The target is a PaiB family negative transcriptional regulator from Pseudomonadota.

Target sequence: MLYTKPYFAPHADDEIFDVVGRVVMGTLITPHQQGVAISHPIFMADRKRNRLISHVAVGNDHAALIRRGMPSVAVLMDTGSYISSSWYPAAPMRDSAPTWNFIVVHFHGRPEVISAAATAKHLSDLVTHMEKDREKAWEMGELGPEGLERRLPNILGYELPIEKVESRFKLGQDERRRDMLAAEEKLRGEGKAELAQRMAQYRPEE

Starting minibinder sequence: GRSITIDLSGGVSDPLEVDYDLGNFTITIRADTLSEVIAVLMKLAAIKRKLSPEQREAALERLERRLRRGGAKITSEDDDD

Here is the predicted structure of the unmutated complex.
């Protein structure tokens, strides 16, 4: 179970799936009788079908557990940043402890293997997503149809139907407003503007 | 939106099938071989990446005509709005 609090809840379900598209590389965890399989695949979301879509190498020991549909957790974590108490106003005092702000989502489900055709579509969608903002973007079609076809036997595509979601949007909601406003300003100066923007978005109204 | 099926299969009982989302169009690709599926996927992906939503319908119609000349069966249905 993910440790969280009600005030760390996302404002809308859309924001949970936005984490998938932003982070892309996650962690797949599958407990089994002899231990725990852990892999770091990429994930795409299909919101209409309430599924994650992913793949692993067929040579990965995790692949056998995926084929068996073993209960698994996909973890998508937007790492965020350390929040230094040195950023807080010194008066009357700086008595708030430093912390990390971050976003994490756990998707629980039983993986389902997909066809080679569906795997090809998944890989094309992934490349399109990752290349969408690049100048002279690379296209999957540059491999040619035989290039992708030759690679597909080494790839196990799967979906994760989402049975349960847990999330923690830890963004300073429980901290003093003046401290978080100061932290947001410092984060922008340190190249962490996206985190600062999310902190501002989640700041409670007075 | 519109649903379009591009069927390159020879009528086999279990052809390969995949859906592709092209904005207002959902394209179902049906074919006998993986090579055929991938070839169409690549063309659809190029249309999606290179063309604005407004340009995609014309490009899709050109692709459909080419595939139809090659023997594909192409059907379409409008989705309920």
């Amino acid at each position: 179970m993910l440790y969280t609090k009600p005030y760390f809840a996302p404002h809308a379900d859309d924001e949970i799936f936005d984490v998938v598209g932003r982070v892309v590389m996650g962690t797949l965890i599958t407990p089994h009788q002899q231990g725990v399989a852990i892999s770091h695949p990429i994930f795409m979301a299909d919101r209409k079908r309430n599924r994650l879509i992913s793949h692993v190498a067929v040579g990965n020991d995790h692949a056998a557990l995926i084929r068996r549909g073993m209960p698994s957790v996909a973890v998508l974590m937007d790492t965020g940043s350390y929040i230094s108490s040195s950023w807080y106003p010194a008066a009357p005092m700086r008595d708030s402890a430093p912390t990390w702000n971050f976003i994490v989502v756990h998707f629980h489900g039983r993986p389902e293997v997909i066809s080679a055709a569906a795997t090809a579509k998944h890989l094309s969608d992934l490349v399109t997503h990752m290349e969408k903002d690049r100048e002279k973007a690379w296209e999957m079609g540059e491999l040619g149809p035989e290039g992708l076809e030759r690679r597909l036997p080494n790839i196990l595509g799967y979906e994760l139907p989402i049975e349960k979601v847990e999330s923690r949007f830890k963004l300073g909601q429980d901290e003093r407003r003046r401290d978080m406003l100061a932290a947001e300003e410092k984060l922008r100066g340190e190249g962490k503007a996206e985190l600062a923007q999310r902190m501002a978005q989640y700041r409670p109204e007075e | 939106g519109r649903s379009i099926t591009i069927d390159l299969s020879g009528g086999v009982s279990d052809p390969l099938e995949v859906d592709y989302d092209l904005g207002n169009f959902t394209i179902t690709i049906r074919a006998d071989t993986l090579s055929e599926v991938i070839a169409v996927l690549m063309k659809l992906a190029a249309i999606k990446r290179k063309l604005s939503p407004e340009q995609r319908e014309a490009a899709l119609e050109r692709l459909e005509r080419r595939l139809r000349r090659g023997g594909a069966k192409i059907t379409s249905e409008d989705d309920d709005d």

All structures and effects on binding are computed rather than measured, and may be mistaken.

## Design 1: M42A

With M42A, predicted binding comes out about equal to that of the starting baseline. In the binder's first helix, M42 rests against target M140, G141 and L148, whereas alanine only grazes the first two. Binder A39 gains contact with target P145, and binder V37 loses target A117. Methionine appears to contribute little, but is retained.

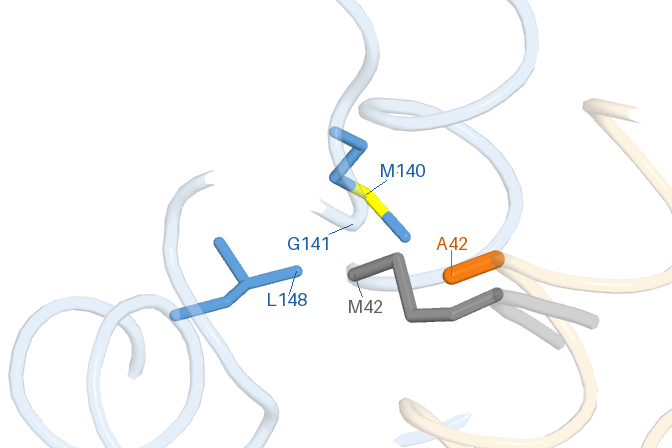
M42A beside target M140, G141 and L148, with the old side chain in gray, the new one in orange and target residues in blue. The close-ups each come from a single predicted structure, whose polar contacts are dashed; the text follows the consensus of the predictions, so the two can differ.

## Design 2: Q55E

Carrying Q55E, the binder forms a modelled interaction that matches that of the baseline. Neither side chain at this second-helix position makes lasting contact with the target, which probably explains why the added charge is tolerated. The baseline is unchanged.

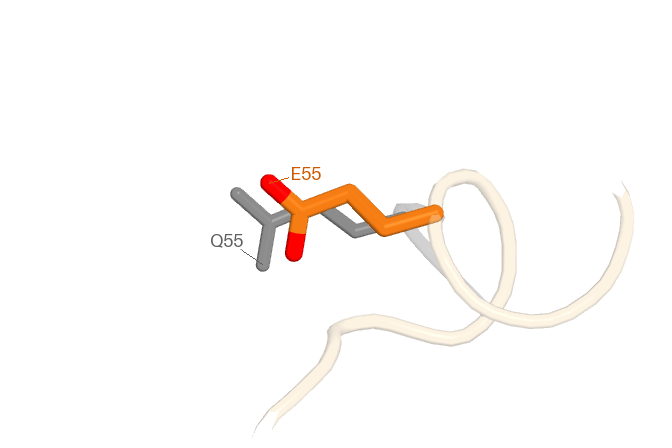
Q55E, with no target residue near enough to be drawn.

## Design 3: A39P and R49K

Compared with the baseline, A39P and R49K together produce far looser predicted binding, and both are discarded. In the baseline's first helix, A39 has no stable target contact, while R49 lies against target A137 and E139. The variant cannot be placed reliably on the target. Proline may disrupt the helix, although its effect cannot be separated from that of the lysine.

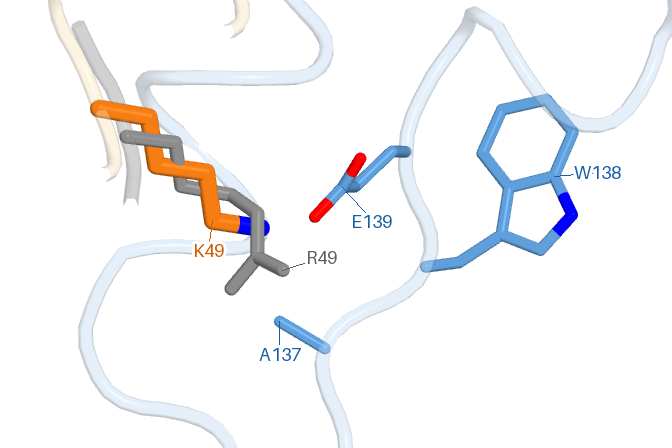
R49K with target A137, W138 and E139.

## Design 4: V18K

Following V18K, the binder is expected to bind far less tightly than the baseline. V18, on its second strand, contacts target A117, A118 and K121, and the lysine variant has no dependable bound arrangement. A positive charge is plausibly ill suited to a site formed by two alanines and another lysine. Valine stays.

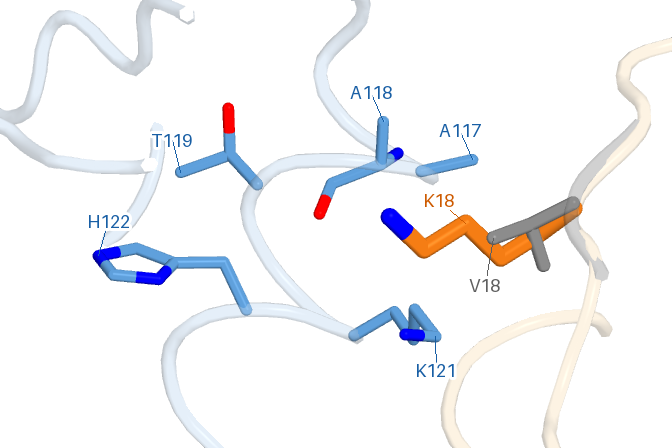
V18K laid onto the earlier design's pose, near target A117, A118 and K121.

## Design 5: Y20K

The Y20K variant is judged far worse than the baseline in predicted binding, and is dropped. Binder Y20, also on the second strand, lies against target K121, whereas the variant's position on the target is uncertain. An aromatic ring can cover the hydrocarbon stem of K121, while a second lysine would probably repel its charged tip.

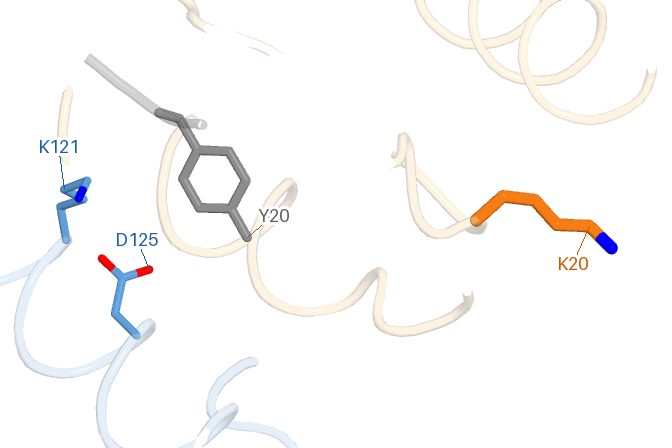
Y20K superimposed on the earlier design's pose, with target K121 and D125.

## Design 6: D21E and M42F

In terms of predicted binding, D21E with M42F is an improvement over the baseline. On the binder's second strand, E21 forms a salt bridge with target K121, where the shorter aspartate has no steady partner. F42 keeps methionine's contacts with target M140, G141 and L148 and extends to G144 and P145, a glycine-rich surface that may suit a flat ring. Binder I38 also gains target A120, while binder V37 loses target A117. Either substitution could be responsible, and both enter the baseline.

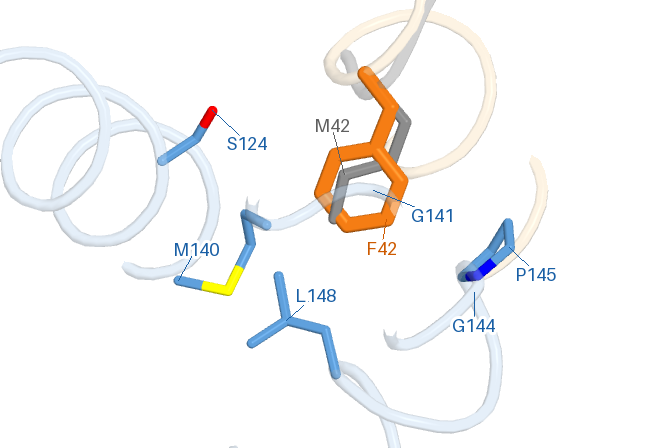
M42F among target M140, G141, G144, P145 and L148.

## Design 7: S35R

With S35R, computed binding comes out stronger than for the baseline. Serine at this first-helix position hydrogen bonds to target E149. Arginine forms a salt bridge with that glutamate and lies along target P145, E146 and E149, so its length and charge both appear to suit this acidic patch. R35 is carried forward.

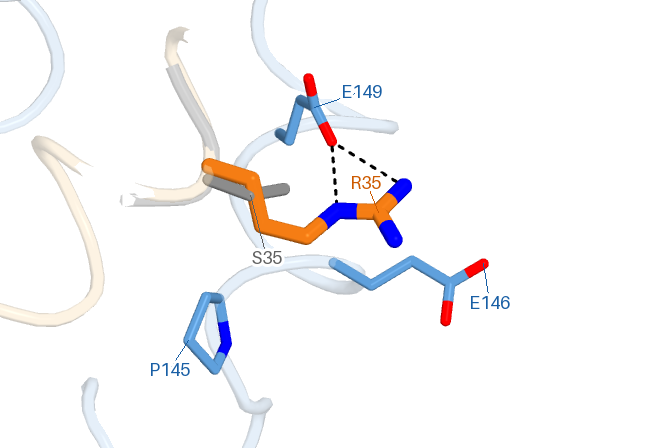
S35R with target P145, E146 and E149.

## Design 8: L34V

Carrying L34V, the binder forms a weaker predicted interaction than the baseline does. L34, in the first helix, sits against target A116, A117, E149 and L152, all of which the shorter valine merely brushes. Binder V37 regains target A117, but binder V18 loses it, and the bridge from binder E21 to target K121 disappears. Leucine's reach seems to matter, and it is kept.

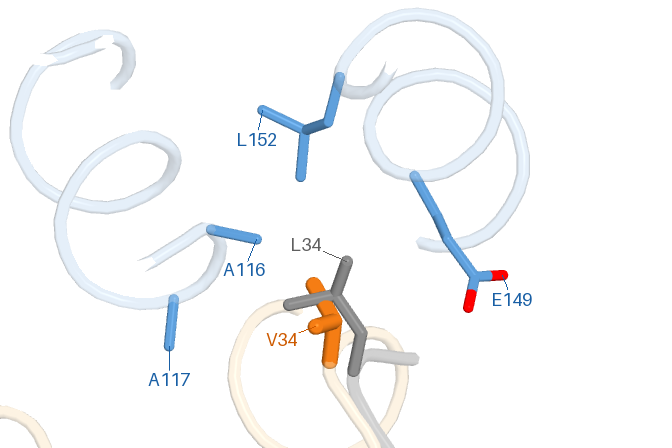
L34V with target A116, A117, E149 and L152.

## Design 9: L34H and F42Q

Relative to the baseline, L34H and F42Q produce far looser modelled binding, and neither is adopted. They replace the leucine beside target A116 and A117 and the ring that spans target M140 and L148, and no trustworthy complex emerges. Polar groups probably fit these largely nonpolar surfaces poorly, though each substitution's share is unknown.

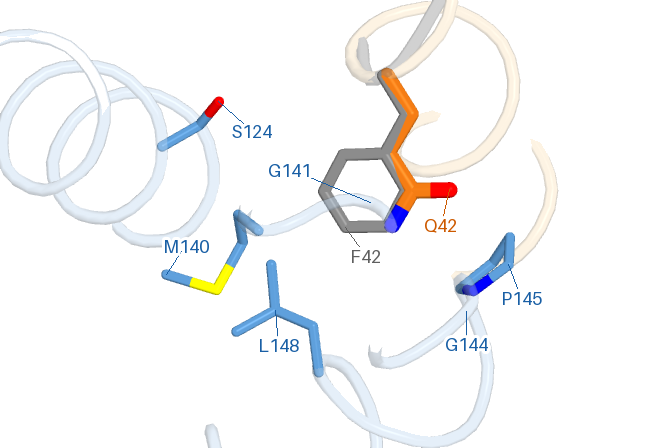
F42Q laid onto the earlier design's pose, near target M140, G141, G144, P145 and L148.

## Design 10: L16V

Following L16V, the binder is predicted to hold the target more tightly, and this variant becomes the baseline. L16, on the second strand, has no persistent target contact, and valine only skims target A117. Meanwhile, binder E21 loses its bridge to target K121, and binder L34 loses target L152. The contacts do not explain the gain, although valine's preference for strands may contribute.

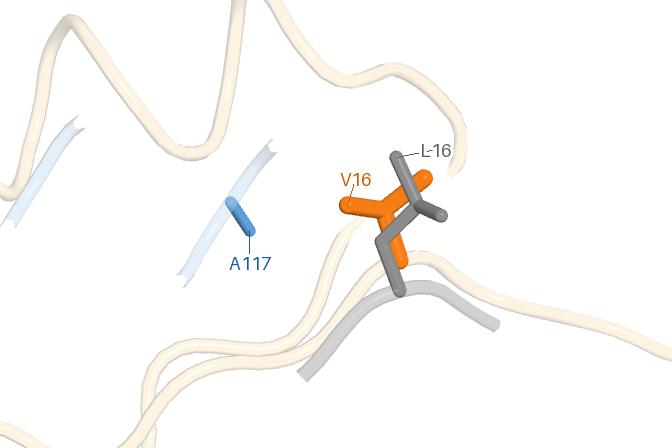
L16V beside target A117.

## Design 11: V18L and R66E

The variant with V18L and R66E is judged better than the baseline in computed binding, and both substitutions are carried forward. Binder L18 keeps valine's contacts with target A117 and K121 but gives up A118. Position 66, in the binder's second helix, has no steady target contact before or after. The contacts offer no clear explanation, and neither substitution can be credited alone.

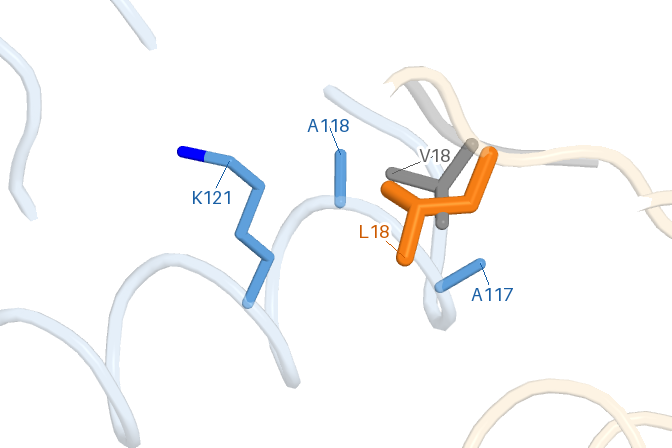
V18L with target A117, A118 and K121.

## Design 12: I38K and R49L

In terms of predicted binding, I38K with R49L is a large step backward from the baseline. In the binder's first helix, I38 meets target A120, P145, L148 and E149, and R49 now forms a salt bridge with target E139. The variant yields no reliable binding mode and is set aside. Burying a charge at position 38, removing the bridge, or both could be responsible.

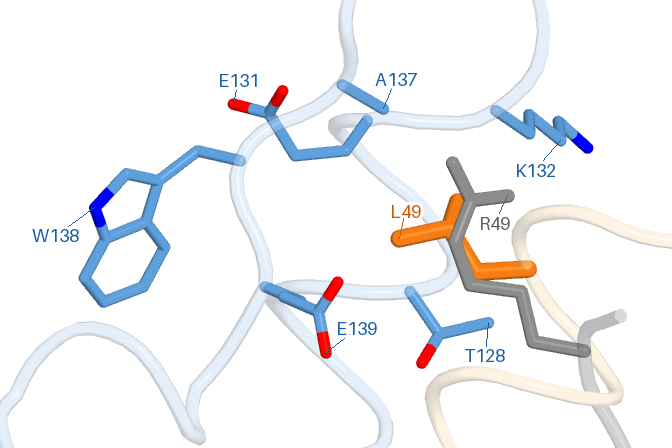
R49L with target T128, A137, W138 and E139.

## Design 13: R35W

With R35W, modelled binding comes out far weaker than for the baseline. Tryptophan still touches target P145 and has a backbone hydrogen bond to target E149, but arginine's salt bridge and its packing along target E146 and E149 are gone. Bulk is apparently no replacement for a flexible, positive side chain here, and R35 remains.

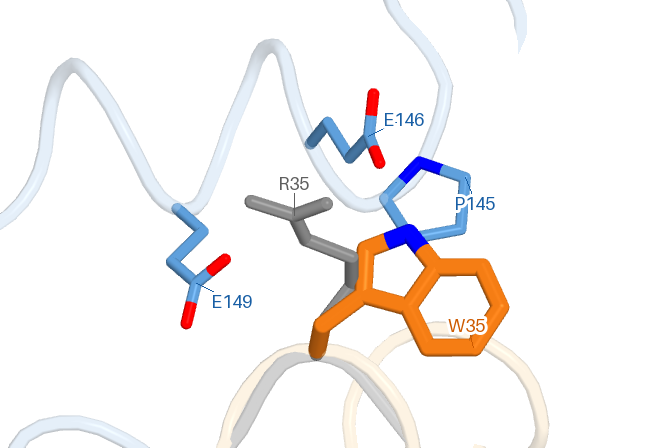
R35W beside target P145, E146 and E149.

## Design 14: L41F

Carrying L41F, the binder is expected to interact more weakly with the target than the baseline does. Leucine at this first-helix position contacts target A120 and K121, while phenylalanine keeps K121 and exchanges A120 for S124. The ring may be too large to settle where leucine does, and it is not kept.

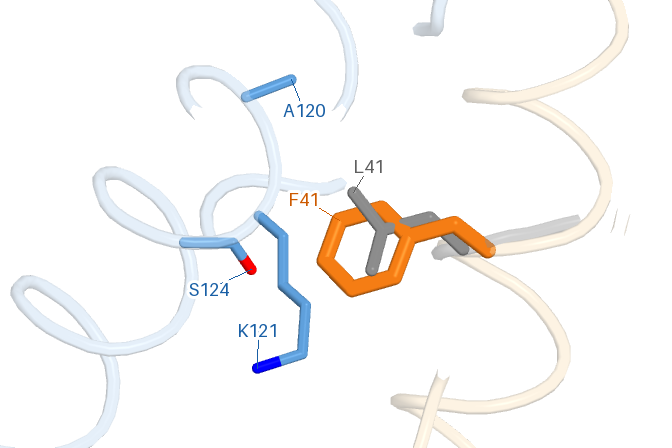
L41F with target A120, K121 and S124.

## Design 15: R49T

Compared with the baseline, R49T produces equivalent predicted binding. Threonine gives up arginine's packing and salt bridge with target E139 and meets target T128 instead. Either the bridge appears dispensable or the new contact may compensate for it. The baseline keeps R49.

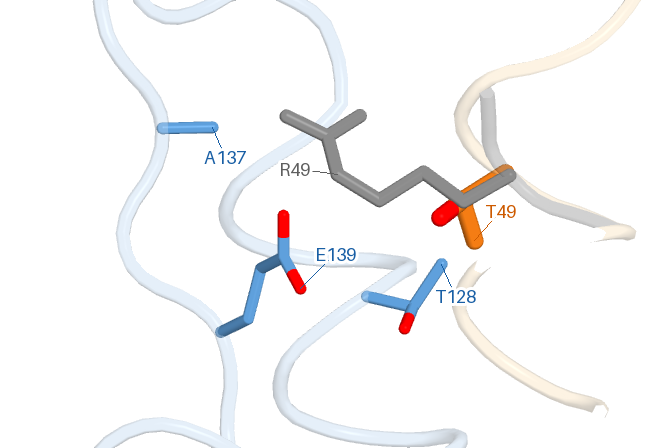
R49T with target T128, A137 and E139.

## What the target favors

The best design carries L16V, V18L, D21E, S35R, M42F and R66E. It is predicted to bind far better than the starting minibinder, with a confidently modelled interface.

Final sequence: GRSITIDLSGGVSDPVELDYELGNFTITIRADTLREVIAVLFKLAAIKRKLSPEQREAALERLERELRRGGAKITSEDDDD

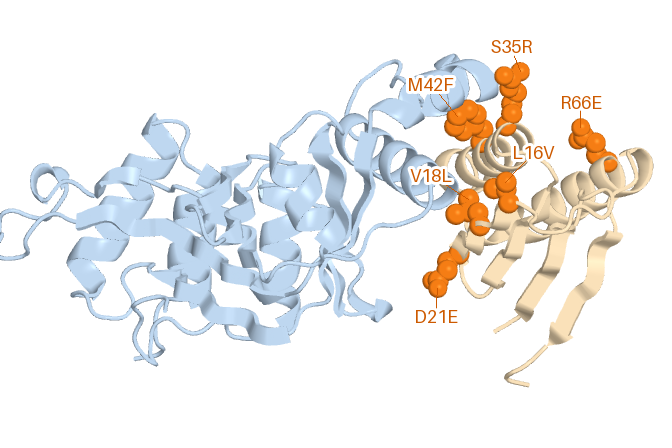
The whole final complex, with the target in pale blue, the binder in pale orange and side chains that differ from the start as orange spheres.

The predictions favor a nonpolar face on the binder's first helix: L34 against target A116 and A117, I38 against A120, P145 and L148, and L41 against A120 and K121. Size appears to matter, as leucine is preferred to valine at 34 and to phenylalanine at 41. Binder F42 covers the target's glycine-rich surface around G141 and G144, although its benefit is seen only together with D21E. On the second strand, the predictions favor an aliphatic residue at 18 and tyrosine at 20, both against target K121, with valine at 16.

Positive charge is favored where the target is acidic, most clearly at binder R35 beside target E146 and E149. Binder R49 and K50 both pair with target E139, though position 49 tolerates threonine. The predictions argue against lysine at binder positions 18 and 20 and tryptophan at 35. Less certainly, because the evidence comes from paired substitutions, they also argue against proline in the first helix and polar or charged residues at 34, 38 and 42.